The target is a bacterial MoaD/ThiS family protein.

Target sequence: MNLTVFYFGLLAERRGLSEERLTTSATTPAALYAELDARHGLGLATSDFRAAVNDEFVAWDHPLSENDSVALLPPMSGG

Starting antibody Fv, numbered sequentially along each chain: VH: QVQLVQSGGGVVQPGRSLKLSCLASGYKLSFYFMNWVKQRPGRGLEWIGRIFSLLDIVHYNQDFKDRFTISRDKSKNTLYLQMNSLRPEDTAVYYCARGNETYIDDWGQGTLVTVSS VL: DIQMTQSPSTLSASVGDRVTITCKASENIYKYLSWYQQKPGKAPKLLIYGASNLQTGVPSRFSGSGSGTDFTLTISSLQPDDFATYYCGQTYSLPFTFGQGTKVEVK

Predicted complex (target, then binder):
């Protein structure tokens, strides 16, 4: 599955970039984040931030689709 | 293809209003910071402000905050700049530009606004 | 507001020259600095972000360096396509601010 991932705040700092295209077998934001955390050492628990898919905030078990845009949003000026 | 297409410019008299448009194609605005930048003829760049579309968070340069309003229409994937009480010094090319929290990476073609009696 | 000062304001150069443009911030902006190229009648184009990261599609003859308050854009061997005006811009603190520009013109 090919996705675009957006990182914000501390997650962007720890990843070292704000946006990337990637290939994954993950089918949920939870599985995707677990893979990214293991690979890059992001270090936040999912209870501490939110996931958005395309234009909407979603549950961590929301099903992902091919070419989705997934945003990982820690507390920001809007929170 | 990803691009920003601008419209809504023109010649207006001092004291009038104008609304500039910036259409994004090839991507959705939601996860980007969308900026407006002014460039007077023969001069440098001046940042007006930005909007983060997902949370509807707007930041302004205080020099523009009293007369200029940034908004967007999610259904049209379009960014707007409402300019009120226009003055001759507002004569400039206005750019919309896509970015993230820390840099601006893609610019529209620019829209000329001329404020003249 | 953070003031950005570029030097020189105008630079005359020949194809093949090494060109160096400097940008100075009035206070620490860490690495939150970008470089832009602008040709007459065209929009600015991002060259370098985060002081030293080359934007996708930008030729490797462009490089950026520096942190804190002092930053440099280098063109290792000037090409005909590189005659343009260059701007630095900081995104550390709102409002974002830009240098006044450096025009690189034919010698």
């Amino acid at each position: 599955m090919n996705l675009t991932v957006f990182y914000f705040g501390l997650l962007a700092e720890r990843r070292g970039l704000s946006e990337e295209r990637l290939t994954t077998s993950a089918t949920t934001p939870a599985a995707l984040y677990a893979e990214l955390d293991a690979r890059h050492g992001l270090g936040l628990a999912t209870s501490d931030f939110r996931a958005a898919v395309n234009d909407e905030f979603v549950a961590w078990d929301h099903p992902l689709s091919e070419n989705d845009s997934v945003a990982l949003l820690p507390p920001m000026s809007g929170g | 293809q990803v691009q920003l297409v601008q419209s809504g410019g023109g010649v207006v008299q001092p004291g009038r209003s104008l609304k500039l448009s910036c259409l994004a194609s090839g991507y959705k605005l939601s996860f980007y910071f969308m900026n407006w930048v002014k460039q007077r003829p023969g001069r440098g760049l001046e940042w007006i402000g930005r909007i983060f579309s997902l949370l509807d968070i707007v930041h302004y340069n205080q020099d523009f905050k009293d007369r200029f309003t940034i908004s967007r229409d999610k259904s049209k994937n379009t960014l707007y700049l409402q300019m009120n009480s226009l003055r001759p010094e507002d004569t400039a090319v206005y750019y919309c530009a896509r970015g993230n929290e820390t840099y601006i990476d893609d610019w529209g073609q620019g829209t000329l606004v001329t404020v003249s009696s | 507001d953070i003031q950005m000062t570029q030097s020189p304001s105008t630079l005359s150069a020949s194809v093949g020259d090494r060109v160096t443009i400097t940008c100075k911030a009035s206070e620490n902006i860490y690495k939150y600095l970008s470089w832009y190229q602008q040709k007459p009648g065209k929009a600015p184009k991002l060259l370098i972000y985060g002081a030293s990261n080359l934007q996708t599609g930008v030729p490797s003859r462009f490089s950026g360096s520096g942190s804190g308050t002092d930053f440099t854009l280098t063109i290792s061997s000037l090409q005909p396509d590189d005659f343009a005006t260059y701007y630095c811009g900081q995104t550390y603190s709102l409002p974002f601010t830009f240098g006044q520009g450096t025009k690189v013109e034919v010698k």

All structures here are models, and every verdict on binding is a prediction drawn from them, not a measurement.

## Trial 1

Heavy-chain S30G, F33A and L54R together are strongly disfavored by the calculation, which finds no reliable pose. Originally, S30 hydrogen-bonds to target D55, F33 grazes target F8 and M76, and L54 rests against target F57 and L73. Losing a hydroxyl and a ring while charging a hydrophobic contact could all hurt. The starting design remains the incumbent, our best so far.

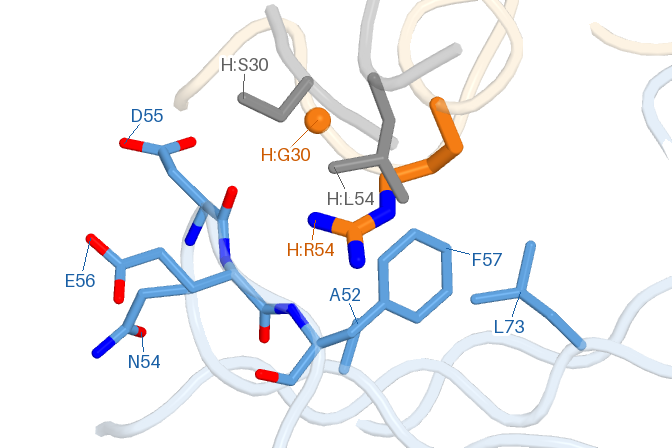
Heavy-chain L54R and S30G, overlaid on the earlier pose near target D55, F57 and L73, with old side chains gray, new ones orange and target residues blue. Only one of the repeated predictions is pictured each time, with dashes for its possible hydrogen bonds; some don't hold up in repeat predictions, and the text doesn't count them.

## Trial 2

Heavy-chain F31P ranks far worse. This CDR-H1 phenylalanine covers target F6, A52, N54, S69 and A71, mostly strand residues. Proline probably cannot span that surface, and the model settles on no convincing complex.

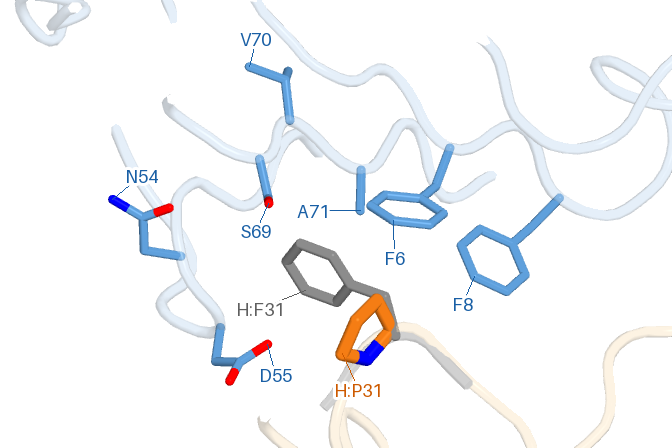
Heavy-chain F31P beside target F6, N54, S69 and A71.

## Trial 3

Heavy-chain I57E is predicted to be beneficial and becomes the incumbent. In CDR-H2, isoleucine touches target G78, whereas glutamate has no lasting partner. Heavy-chain F33 and E101 gain contact with target M76, while K28 keeps only its salt bridge to target D55. The benefit may be indirect.

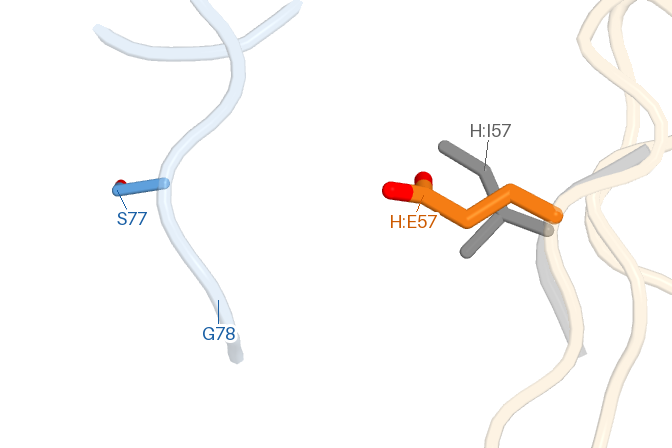
Heavy-chain I57E near target S77 and G78.

## Trial 4

With heavy-chain K28N, F31V and Y32K, the modelled interaction gets much weaker, and the pose is uncertain. The substitutions remove the charge paired with target D55, the ring at 31, and a tyrosine that touches target F6 and hydrogen-bonds to target E19. We cannot apportion the loss.

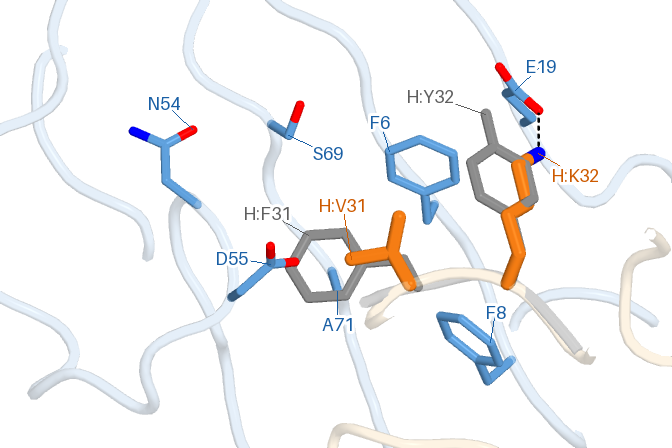
Heavy-chain F31V and Y32K near target F6, E19 and A71.

## Trial 5

Heavy-chain F31I underperforms badly in silico. No dependable pose emerges, although isoleucine is hydrophobic too. The patch around target F6 and A71 seems to need the reach and flat face of a ring.

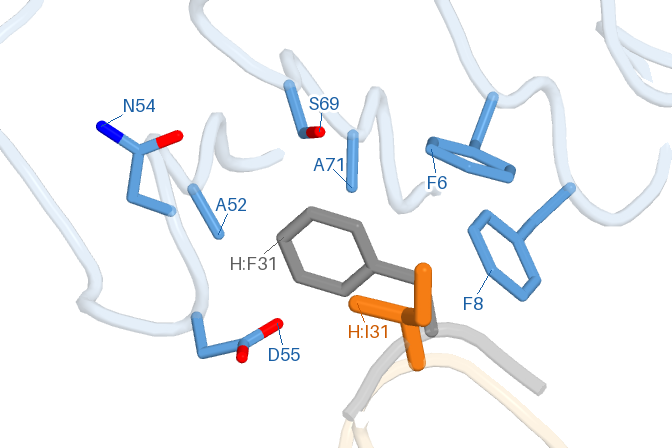
Heavy-chain F31I facing target F6, A52 and A71.

## Trial 6

Heavy-chain N100R is predicted to be neutral and is not kept. In CDR-H3, arginine trades asparagine's hydrogen bond with target S18 for a salt bridge to target E19. Heavy-chain L54 picks up target L73, but E101 loses target F8, so gains and losses may cancel.

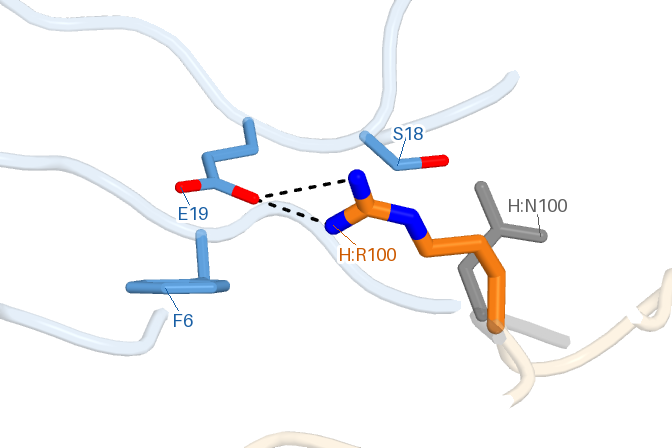
Heavy-chain N100R beside target S18 and E19.

## Trial 7

The calculation strongly disfavors heavy-chain E101L. Glutamate lies against target F8 and M76 and hydrogen-bonds to the backbone of target G9. Leucine's side chain cannot make that bond, which may be why no credible pose is found.

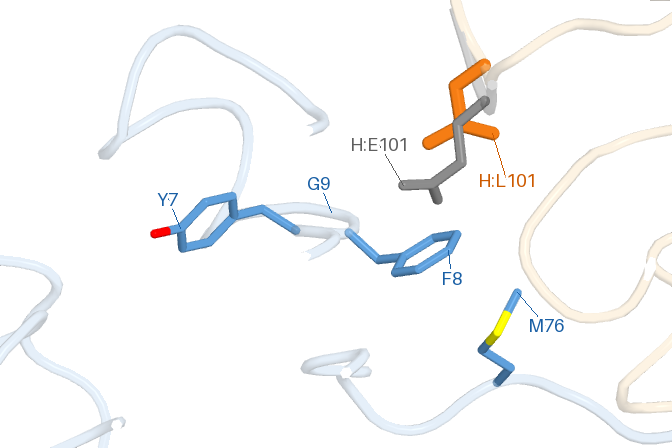
Heavy-chain E101L near target F8, G9 and M76.

## Trial 8

Heavy-chain L29I, F31P and F52L rank worse as a set. Neither residue at 29 engages the target. This time P31 is placed, but retains only target F6, while L52 keeps target F8 and loses L73 and M76. New contacts from heavy-chain L54 and L55 apparently cannot replace the two rings.

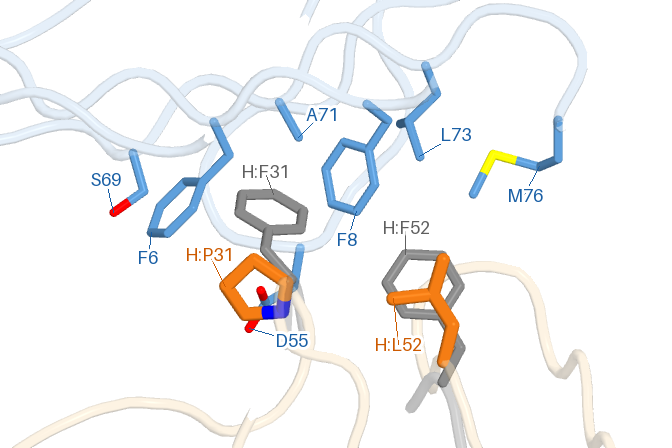
Heavy-chain F31P and F52L near target F6, F8, L73 and M76.

## Trial 9

Pairing heavy-chain F31M with F52M is predicted to be deleterious. M31 reaches target F6, D55, S69 and A71 but misses A52 and N54, and M52 holds only target F8. Flexible methionine seems an incomplete stand-in for a broad, rigid ring.

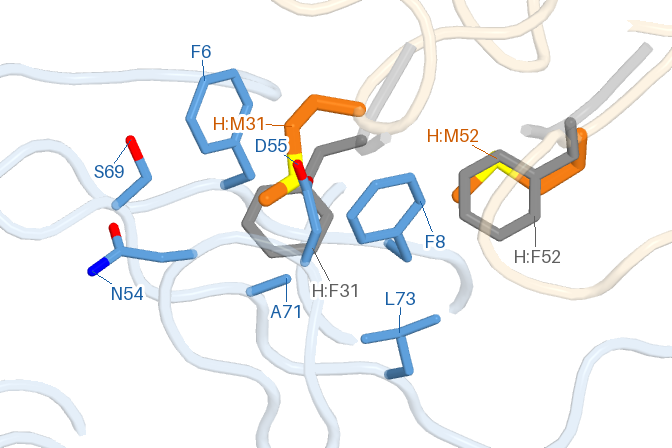
Heavy-chain F31M and F52M near target F6, F8, A71 and L73.

## Trial 10

Heavy-chain Y32N and L54I, with light-chain Y92D, underperform in silico. N32 only brushes target F6 and loses the hydrogen bond to target E19. I54 keeps target F57 but leaves D55, and light-chain D92 gives up a faint touch on target G79. The shortened side chain at 32 is a plausible, unproven cause.

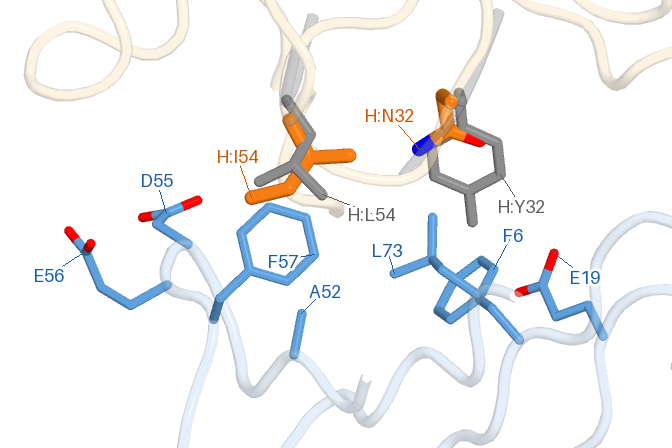
Heavy-chain L54I and Y32N near target F6, E19, D55 and F57.

## Trial 11

The modelled interaction gets weaker with heavy-chain S30N. Serine hydrogen-bonds to target D55. Asparagine bonds to the backbone of target N54 instead, and heavy-chain K28 loses its salt bridge to D55. A small hydroxyl appears to suit this loop better.

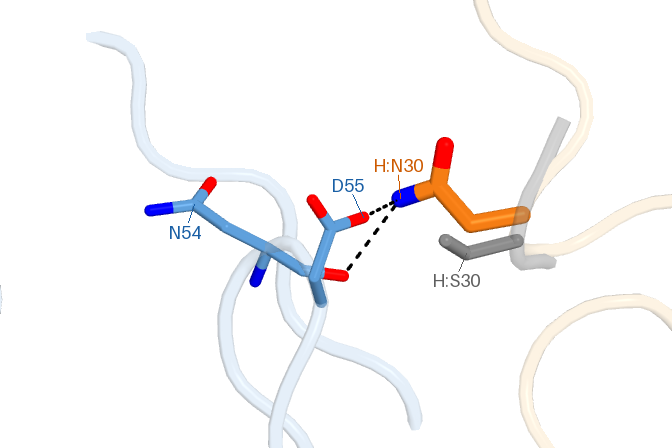
Heavy-chain S30N beside target N54 and D55.

## Trial 12

Heavy-chain Y32R, F33Y and R50K rank about level with the incumbent, which stays. R32 still touches target F6 and replaces the hydrogen bond to target E19 with a salt bridge. Y33 only skims target F8, and K50 has no stable partner. Heavy-chain F31 gains contacts, perhaps offsetting losses that include the K28 salt bridge.

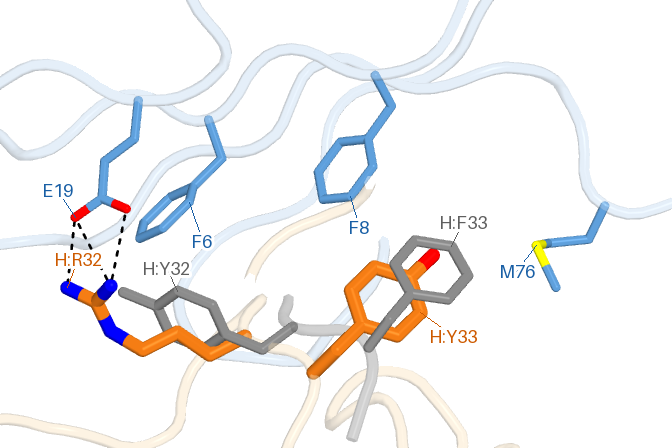
Heavy-chain Y32R and F33Y near target F6, F8, E19 and M76.

## Trial 13

Combining heavy-chain F31I, F52L and E101L is predicted to be severely deleterious, leaving no trustworthy pose. Both rings go, along with the glutamate that bonds to target G9. F31I and E101L each rank far worse alone, so we learn little about F52L.

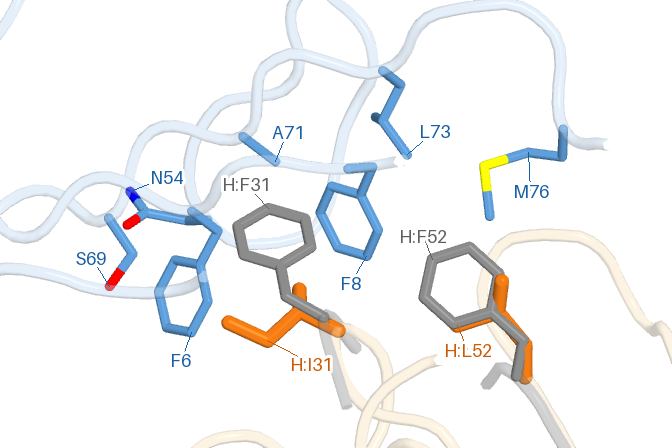
Heavy-chain F31I and F52L, overlaid on the earlier pose near target F6, F8 and L73.

## Trial 14

Heavy-chain K28R, L55I and T102Q outperform the incumbent in silico, and all three are carried forward. R28 preserves the salt bridge to target D55 and adds contact with target N54. I55 meets target F57 as leucine does, and position 102 stays unengaged. Heavy-chain F31 extends to target V53 and V70, while F33 loses target M76. Arginine's broader tip may help, but it is not tested alone.

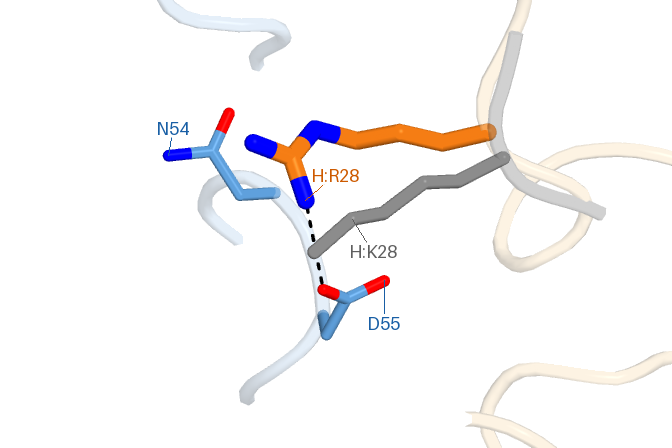
Heavy-chain K28R beside target N54 and D55.

## Trial 15

Heavy-chain N100R with D105S is favored by the calculation and becomes the incumbent. Where asparagine meets only target S18, arginine now also lies against target F6 and F8 and hydrogen-bonds to the backbones of Y7 and S18. Heavy-chain Y103 gains a bond to target S18, although F33 and E101 lose target F8.

Position 105 has no steady contact before or after. Since N100R alone is neutral in trial 6, the gain may depend on D105S or on the substitutions of trial 14.

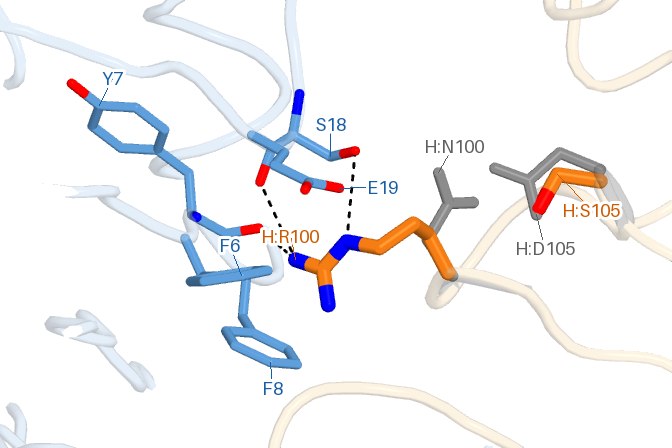
Heavy-chain N100R and D105S, with target F6, Y7, F8 and S18.

## Trial 16

Heavy-chain R28K, Y32N and R100N rank much worse. K28 preserves the contacts with target N54 and D55, which points toward the other two substitutions. N32 loses target E19 and scarcely reaches F6, while N100 keeps only a hydrogen bond to target S18. A new salt bridge from heavy-chain R98 to target E19 does not appear to compensate.

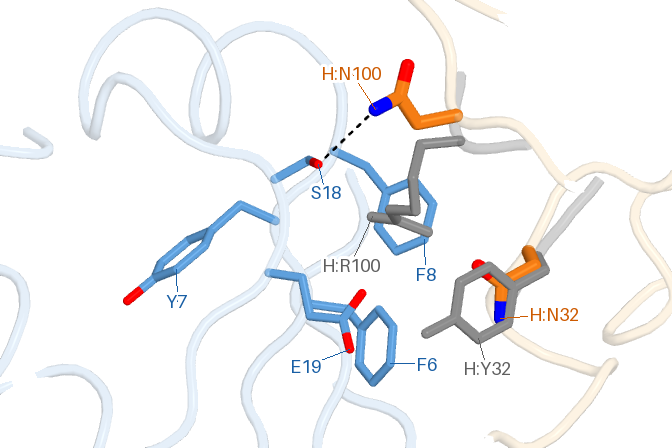
Heavy-chain R100N and Y32N near target F6, Y7, S18 and E19.

## Trial 17

With heavy-chain F31P and R100N, the modelled interaction gets weaker. P31 keeps only target F6, and N100 touches target S18 without hydrogen bonding. Heavy-chain S30 and Y103 lose their hydrogen bonds too. Both shorter side chains cover less of the target, which probably explains the decline.

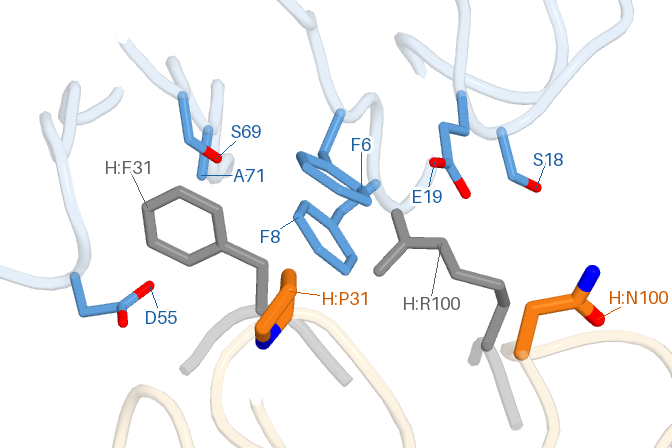
Heavy-chain F31P and R100N near target F6, F8, S18 and A71.

## What the target wants

The best design comes from trial 15 and carries heavy-chain K28R, L55I, I57E, N100R, T102Q and D105S. It ranks far better than the start, with a confidently modelled interface.

Final sequence: VH: QVQLVQSGGGVVQPGRSLKLSCLASGYRLSFYFMNWVKQRPGRGLEWIGRIFSLIDEVHYNQDFKDRFTISRDKSKNTLYLQMNSLRPEDTAVYYCARGREQYISDWGQGTLVTVSS VL: DIQMTQSPSTLSASVGDRVTITCKASENIYKYLSWYQQKPGKAPKLLIYGASNLQTGVPSRFSGSGSGTDFTLTISSLQPDDFATYYCGQTYSLPFTFGQGTKVEVK

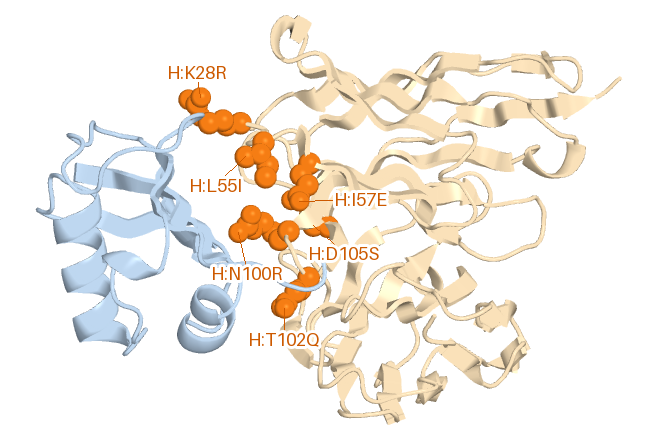
The final complex, with the target pale blue, the binder pale orange and side chains that differ from the start as orange spheres.

The predictions favor an interface carried by the heavy chain, with light-chain L94 adding a contact to target G78. For the strand surface, they favor phenylalanine at heavy-chain 31, over target F6 and A71, and probably at 52, over target F8, L73 and M76. Aliphatic residues at heavy-chain 54 and 55 cover target F57.

Around these, the calculation prefers a positive charge at heavy-chain 28 and serine at 30, both facing target D55. Heavy-chain 32 seems to need the length and hydrogen-bond donor to span target F6 and E19, as tyrosine or arginine does. Glutamate is favored at heavy-chain 101, for the target G9 backbone, and at 57, despite no steady contact. Arginine at heavy-chain 100 suits target Y7 and S18 in the final context.

The predictions argue against replacing either phenylalanine, lengthening S30, shortening Y32 or making E101 hydrophobic. They also caution that an added salt bridge need not improve a design.